Researcher: The target is a DUF7674 domain-containing protein from an Alphaproteobacteria bacterium.

Target sequence: MIDREYFISTILSEFPEFLEFWQEHLRYWDGEVRTVGIDVSAFSSFVISEISNMSKEKRQCVFALVEKSLNYGTEDIKAAVATQFLENLLNAESAKKIKAEDFIDFLQPESRKYCEAWDNFTGIKNN

Starting binder: MFTEEEKKKLWKIYEKIKERFEKDVEKGELDIETISFVKDLARIILKHSGSSTIEELVKEAQKNLYPDPPEKIKEKLEKILELIKKELENL

Predicted complex (target, then binder):
């Protein structure tokens, strides 16, 4: 079962450069209660800012963790990676902060299914 | 049901997100992370409230964030923040 602690510690282990983002995130919330969604948003922000410079191997690690979290996460982690990570990526792509080619081929089955359902819900991809 | 401690925590989260939103508006650009925080809090409040009318309004606002122009996105987020505030006042 993947909870918030496992999710964040795994990211810190795989992406040492996320440490600075994470520390700034903690300073911003400075002793306030943070939701799981708030903490997952910090990771999505990091990925959005860095994905164009990530190696293929690093991008594979990102989306493997996201897929594993969708399948084996606690209910709050499952919800957060869907709404506060995958939706954030799609919004960033629509806002032209990242390109679909930066991530689309790395989406694993459950992540891809969610992104396709979200596109259908918003109606943006028709045409 | 939210306890009084939970209500205080949600109010502090609301205040911090509202402050961030106001800074984004002042600089003229809405960050994806600000939108993400508003969405997260909205979903927490709506899950607890169970109001079908508020749920529909938030879903429609979220559904239409893109490709809307930035000014329209700002207006939708303001409406969502207003609804969150009203729900917090009624807890």
């Amino acid at each position: 079962m993947i909870d918030r602690e496992y999710f964040i510690s795994t990211i810190l282990s795989e992406f040492p450069e996320f440490l600075e983002f994470w520390q700034e995130h903690l300073r911003y919330w400075d002793g306030e209660v943070r939701t799981v969604g708030i903490d997952v948003s910090a990771f999505s922000s990091f990925v959005i800012s860095e994905i164009s410079n990530m190696s293929k191997e690093k991008r594979q690690c990102v989306f493997a963790l996201v897929e594993k979290s969708l399948n084996y996460g606690t209910e709050d982690i499952k919800a957060a990676v869907a709404t506060q990570f995958l939706e954030n990526l799609l919004n960033a792509e629509s806002a032209k902060k990242i390109k679909a080619e930066d991530f689309i081929d790395f989406l694993q089955p459950e992540s891809r299914k969610y992104c396709e359902a979200w596109d259908n819900f918003t109606g943006i991809k028709n045409n | 049901m939210f306890t009084e401690e939970e209500k205080k925590k949600l109010w502090k989260i609301y205040e911090k997100i509202k402050e961030r939103f106001e800074k984004d508006v002042e600089k003229g650009e809405l960050d994806i992370e600000t939108i993400s925080f508003v969405k997260d809090l909205a979903r927490i409040i709506l899950k607890h409230s169970g109001s079908s009318t508020i749920e529909e309004l938030v879903k429609e606002a979220q559904k239409n964030l893109y490709p809307d122009p930035p000014e329209k996105i700002k207006e939708k987020l303001e409406k969502i923040l207003e609804l969150i505030k009203k729900e917090l006042e009624n807890l």

Modeller: All structures and effects here come from comparing computed interfaces, and none is measured.

Researcher: Does the binder variant p.Lys9Phe/p.Arg43Lys bind less well than the starting design?

Modeller: Yes, it is predicted to bind less well. In the binder's first helix, Phe9 rests against target Val33 as lysine did. In its second helix, Lys43 keeps arginine's contact with target Thr83 and salt bridge to Glu87. These unchanged contacts don't explain the loss. The starting design remains the incumbent.

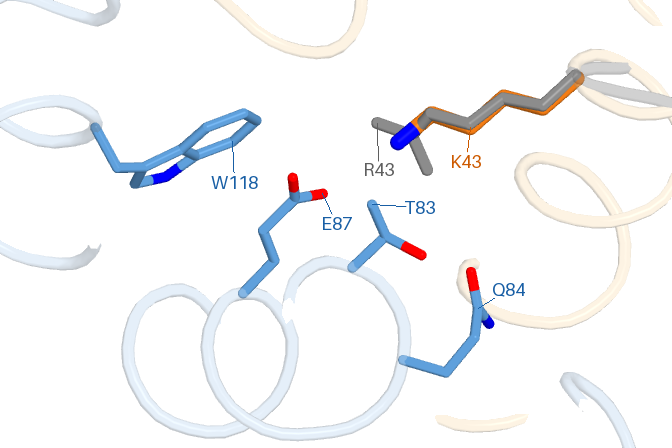
The binder's p.Arg43Lys swap near target Thr83, Gln84 and Glu87, with the old side chain gray, the new one orange and target residues blue. Each close-up shows one of several predicted models, with close polar atoms joined by dashes; some don't hold up in repeat predictions, and the text doesn't count them.

Researcher: Does p.Ile32Ala leave affinity intact?

Modeller: No, predicted affinity drops sharply, and the swap is discarded. The binder's Ile32, early in the second helix, nestles against target Asn88, Asn91 and Ala92. With alanine, no reliable binding arrangement emerges, which suggests that isoleucine's branched, nonpolar bulk helps seat the helix.

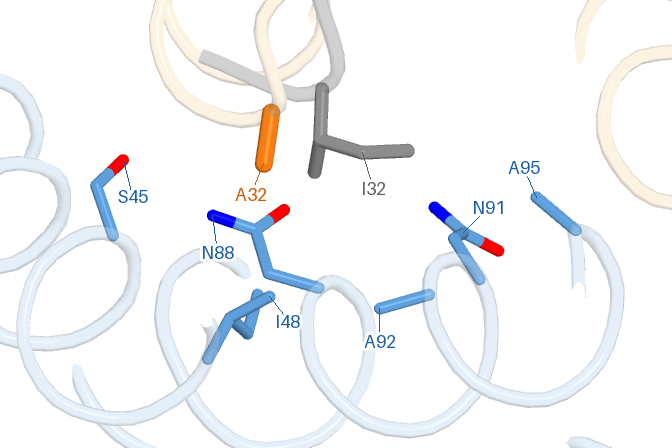
The p.Ile32Ala swap beside target Asn88, Asn91 and Ala92.

Researcher: Is p.Ser36Glu bad news for binding?

Modeller: Yes, very bad news in the prediction, so serine stays. One turn further along, the binder's Ser36 hydrogen-bonds to target Ser41, Gln84 and Asn88. The glutamate variant cannot be placed with confidence. A longer, charged side chain probably fits poorly in this close polar network.

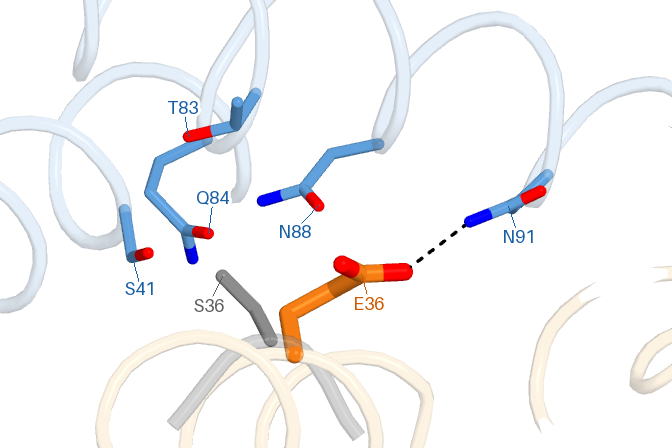
The p.Ser36Glu swap among target Ser41, Gln84 and Asn88.

Researcher: Does p.Arg20Asp/p.Pro67Ile bind less well than the incumbent?

Modeller: Yes, modelled binding is weaker, and neither swap is kept. In the binder's first helix, Asp20 hydrogen-bonds to target Tyr28, which arginine only grazed. Loop position 67 has no lasting contact either way. The salt bridge from binder Glu29 to target Lys97 disappears, as does binder Ile32's contact with target Asn91, and these losses may outweigh the gains.

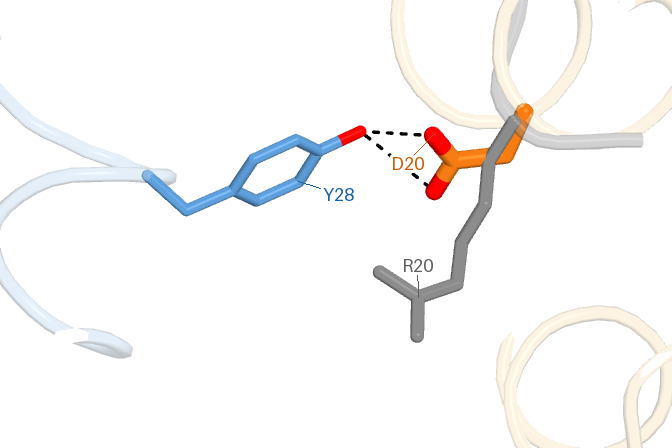
The p.Arg20Asp swap next to target Tyr28.

Researcher: Does affinity survive p.Lys9Phe/p.Ile32Phe?

Modeller: No, computed affinity falls steeply, and the incumbent stands. Binder Phe9 reaches target Thr35 as well as Val33. Binder Phe32 keeps target Asn91 and Ala92 but trades Asn88 for Lys97, while binder Glu33 loses its hydrogen bond to target Ser45. The ring may shift the helix, though the swaps' effects cannot be separated.

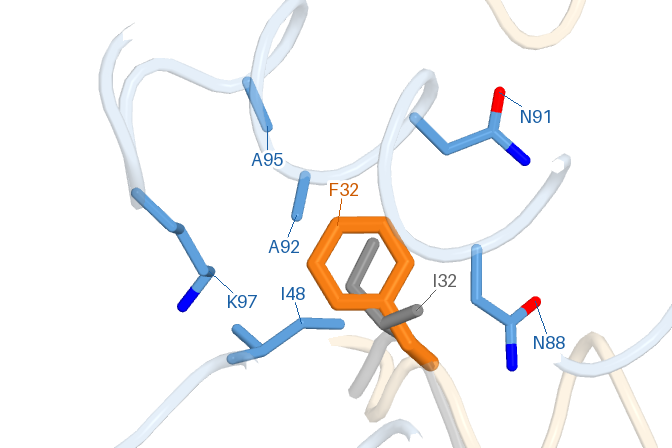
The p.Ile32Phe swap near target Asn88, Asn91, Ala92 and Lys97.

Researcher: Is p.Leu30Ile/p.Phe37Tyr bad news?

Modeller: No, it's predicted to be good news, and this variant becomes the incumbent. The binder's loop position 30 makes no stable target contact before or after. In the second helix, Tyr37 retains phenylalanine's contacts with target Trp29, Ile38 and Ser41 and adds a hydrogen bond to Trp29. A ring with a polar tip plausibly suits this partly polar patch, although Ile30 may contribute too.

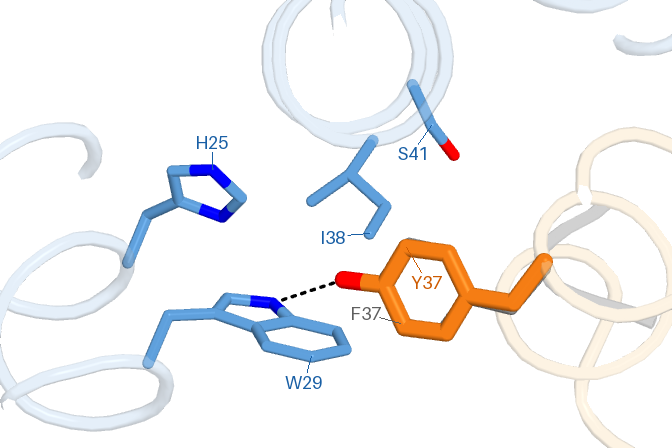
The p.Phe37Tyr swap beside target Trp29, Ile38 and Ser41.

Researcher: Does p.Ile44Val/p.Lys59Arg bind less well?

Modeller: No, about as well in the prediction, so the incumbent is retained. Shortening binder Ile44 in the second helix loosens its contact with target Thr35. In the third helix, Arg59 only brushes target Phe121, as lysine did. Binder Ser36 regains a hydrogen bond to target Gln84 that vanished in the previous step, perhaps compensating.

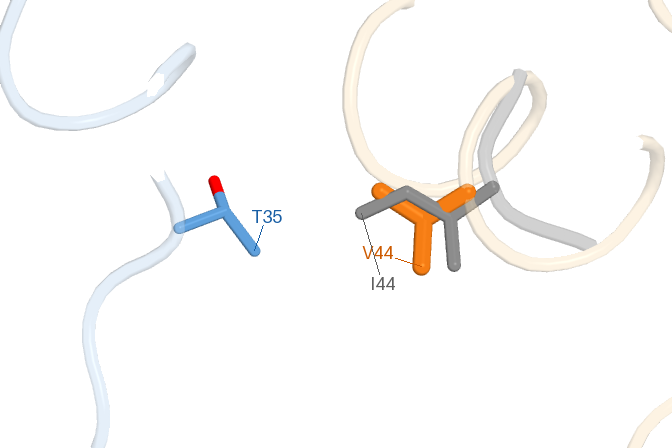
The p.Ile44Val swap next to target Thr35.

Researcher: Does p.Arg20Ile/p.Lys39Arg leave affinity intact?

Modeller: No, predicted affinity drops, and both are set aside. Binder Ile20 lies against target Tyr28 and Trp29, a fuller contact than arginine's. In the second helix, Arg39 preserves lysine's salt bridge to target Glu87. Binder Lys12 loses target Glu32 and binder Tyr37 loses target Ser41, but other contacts form, leaving the cause unclear.

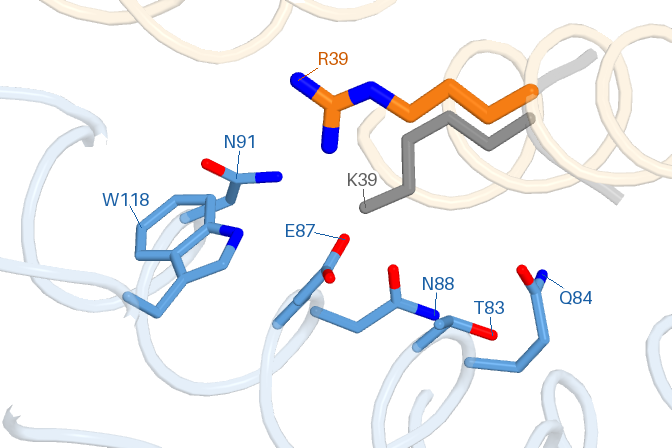
The p.Lys39Arg swap near target Thr83, Glu87 and Asn88.

Researcher: Is p.Asp40Glu/p.Asn64Val bad news for binding?

Modeller: Neither good nor bad, as modelled, and the incumbent stays. In the binder's second helix, Glu40 keeps aspartate's hydrogen bond to target Thr35 and contact with Gly37, so either acid seems able to serve. Val64, in a binder loop, gives up asparagine's contact with target Thr122. Gains and losses elsewhere appear to balance.

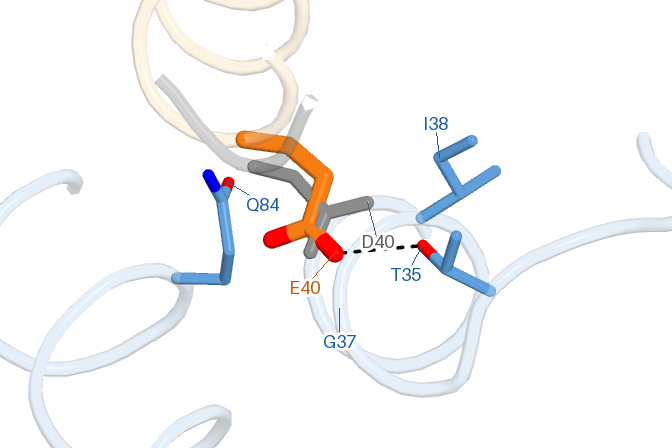
The p.Asp40Glu swap beside target Thr35 and Gly37.

Researcher: Does p.Ile73Gln bind less well than the incumbent?

Modeller: No, it is predicted to bind better and becomes the incumbent. Position 73, in the binder's fourth helix, has no persistent target contact with either residue. Elsewhere, binder Ile13 now meets target Ile38, and binder Arg43 meets target Ala79. The benefit is presumably indirect, perhaps through how the helices settle.

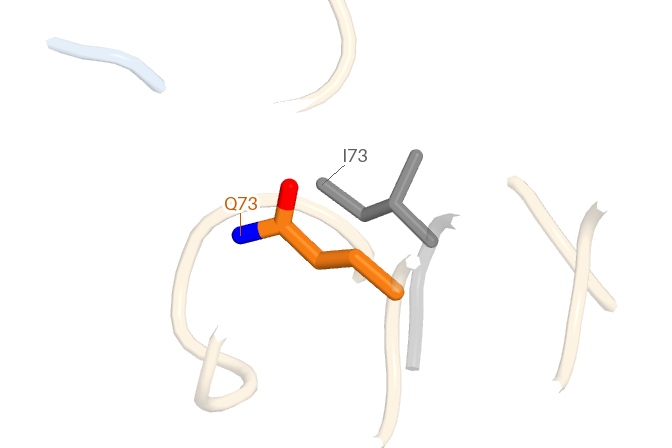
The p.Ile73Gln swap, with no target residue close enough to be drawn.

Researcher: Is affinity preserved with p.Arg20Lys/p.Asn64Asp?

Modeller: No, computed affinity declines, so neither is adopted. Binder Lys20 sits closer against target Tyr28, while binder Asp64 loses asparagine's faint contacts with target Thr122 and Ile124. Binder Arg43 also loses a hydrogen bond to target Gln84. Aspartate, isoleucine and lysine at 20 all increase contact with the target's Tyr28, yet each comes in a losing pair, so that contact alone seems insufficient.

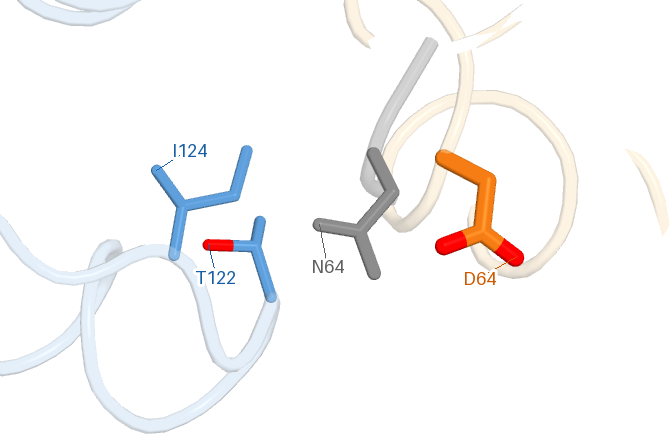
The p.Asn64Asp swap near target Thr122 and Ile124.

Researcher: Is p.Pro67Phe bad news?

Modeller: Yes, the prediction is for weaker binding, and proline stays. The binder's Pro67 only skims target Ser94, whereas phenylalanine presses against Ser94 and Ile124. However, binder Ile32 loses target Asn88 and Asn91. The earlier variant containing Ile67 also lost that Asn91 contact, so the rigid proline may help maintain the binder's fit.

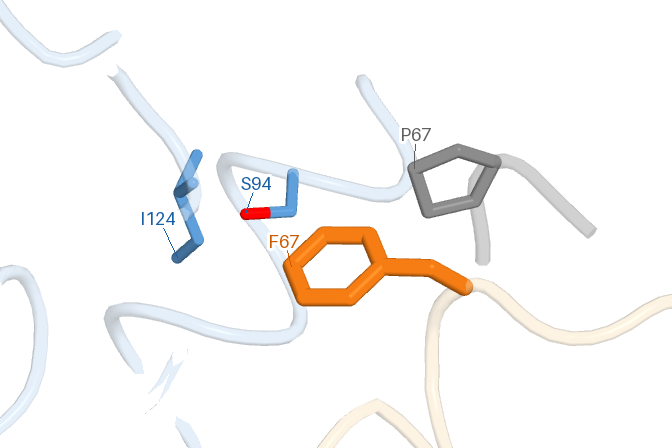
The p.Pro67Phe swap beside target Ser94 and Ile124.

Researcher: Does p.Glu33Gln/p.Ile35Phe bind less well?

Modeller: No, modelled binding improves, making this the incumbent. Both swaps lie in the binder's second helix. Gln33 keeps glutamate's hydrogen bonds to target Ser41 and Ser45 and fits more closely against Ser41. Phe35 leans on target Asn91, which isoleucine scarcely reached. Binder Gln62, in the third helix, gains a hydrogen bond to the backbone of target Glu87. A neutral amide may sit more comfortably among the serines, and the ring may fill a gap, but neither can take sole credit.

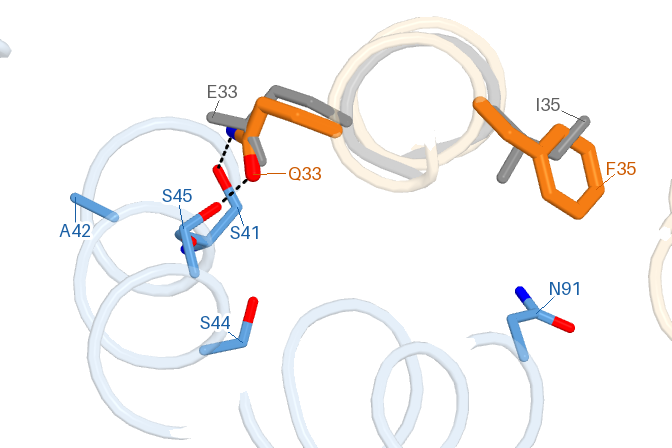
The p.Glu33Gln/p.Ile35Phe swaps near target Ser41, Ser45 and Asn91.

Researcher: Does p.Ile32Ser/p.Gln62Lys leave affinity intact?

Modeller: No, predicted affinity drops, and the pair is rejected. Binder Ser32 loses isoleucine's contacts with target Asn88, Asn91 and Ala92. Binder Lys62 forms a salt bridge to target Glu87 and still touches Trp118, but lacks glutamine's hydrogen bonds to Asn91, Asn120 and the Glu87 backbone. The charge pairing apparently cannot make up for those losses.

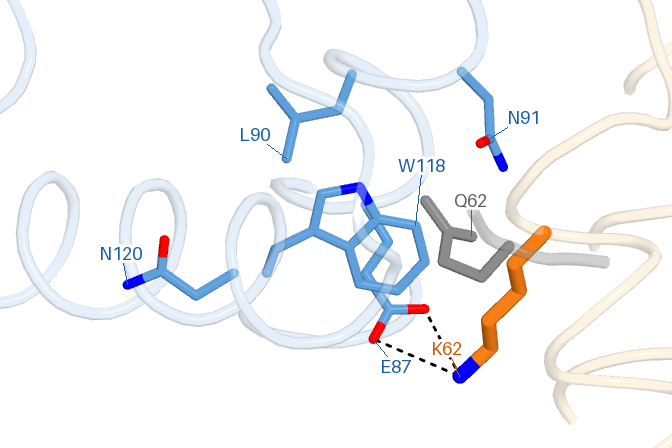
The p.Gln62Lys swap among target Glu87, Asn91, Trp118 and Asn120.

Researcher: Is p.Lys59Arg on its own bad news?

Modeller: Yes, bad news in the model, so lysine stays. Binder Lys59 grazes target Trp118, while arginine settles against Phe121. Binder Phe35 loses target Asn91, and binder Gln62 bonds to the side chain of target Glu87 instead of its backbone. Arginine was tolerated earlier alongside Val44, so its cost may depend on context, including these more recently formed contacts.

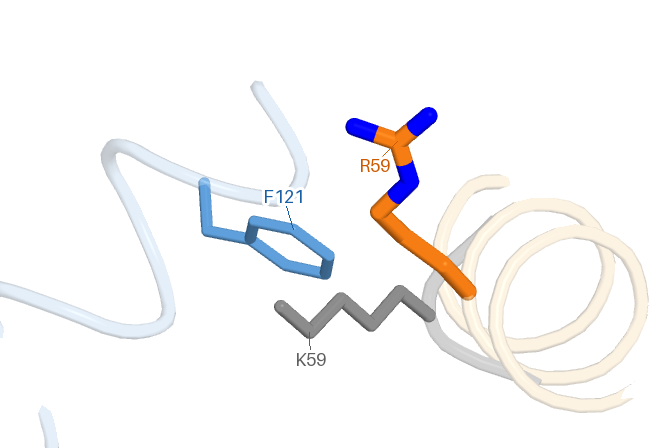
The p.Lys59Arg swap next to target Phe121.

Researcher: Does p.Ser36Gln/p.Arg43Lys bind less well than the incumbent?

Modeller: Yes, less well by prediction, and neither is carried forward. Binder Gln36 keeps the backbone hydrogen bond to target Gln84 but exchanges serine's side-chain bonds to Gln84 and Asn88 for one to Asn91. Binder Lys43 trades a hydrogen bond to target Thr83 for a salt bridge to Glu87. Together with the glutamate result, this suggests that position 36 has little room, though Lys43 may share the blame.

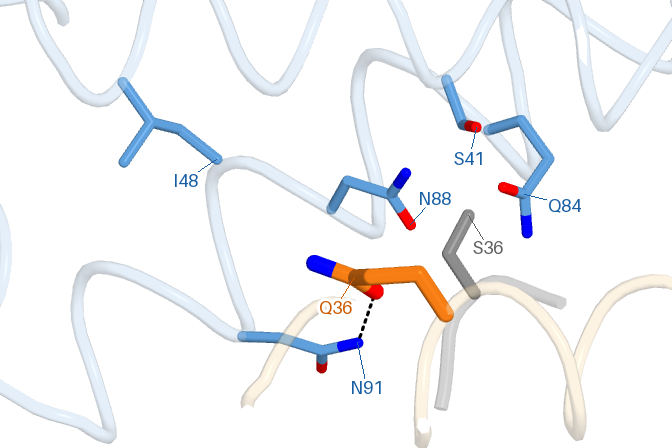
The p.Ser36Gln swap near target Gln84, Asn88 and Asn91.

Researcher: Does p.Arg43Asn leave affinity intact?

Modeller: Yes, predicted affinity is about the same, so the incumbent remains. Binder Arg43 hydrogen-bonds to target Thr83, which the shorter asparagine hardly reaches. That bond and the positive charge therefore seem dispensable in this design.

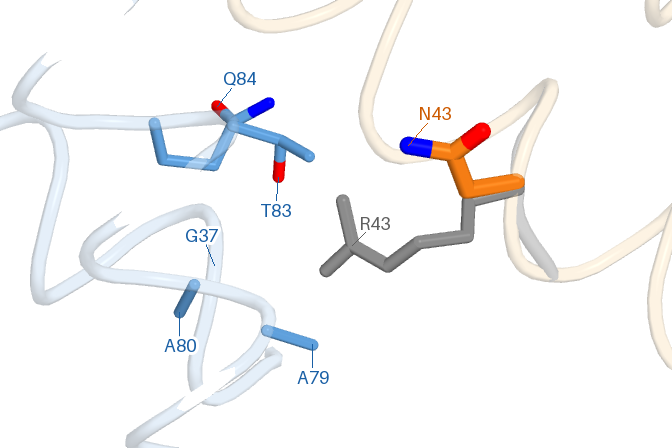
The p.Arg43Asn swap near target Ala79, Thr83 and Gln84.

Researcher: Which design is best overall?

Modeller: The one carrying p.Leu30Ile/p.Glu33Gln/p.Ile35Phe/p.Phe37Tyr/p.Ile73Gln. It is predicted to bind far better than the start, with a confidently modelled interface.

Final binder: MFTEEEKKKLWKIYEKIKERFEKDVEKGEIDIQTFSYVKDLARIILKHSGSSTIEELVKEAQKNLYPDPPEKQKEKLEKILELIKKELENL

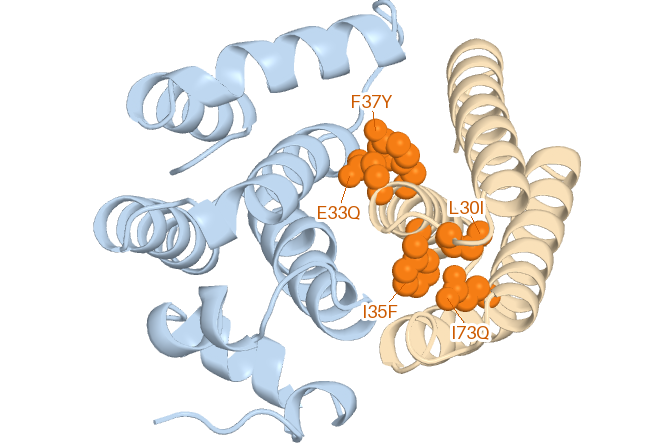
The final complex, with the target pale blue, the binder pale orange and side chains that differ from the start as orange spheres.

Researcher: What does this target want from a binder?

Modeller: The predictions favor an interface built around the binder's second helix. They most clearly favor isoleucine at 32 against target Asn88, Asn91 and Ala92, and a small serine at 36 bonding to target Gln84 and Asn88. The improved designs add Tyr37 against target Trp29, Gln33 beside target Ser41 and Ser45, and Phe35 against target Asn91, each introduced as part of a pair. Binder Lys39 supplies a positive charge for target Glu87, and an acid at 40 bonds to target Thr35.

Around that helix, the favored design keeps binder Ile13 and Lys16 against target Trp29, binder Glu29 paired with target Lys97, and binder Gln62 bonding to target Glu87 and Asn91. Away from direct contact, glutamine at 73 is preferred to isoleucine.

The predictions argue against shrinking or enlarging binder residue 32, lengthening residue 36, replacing Pro67, or putting arginine at 59 in the final design. They also discourage adding contacts at the rim when those around the second helix are lost in exchange.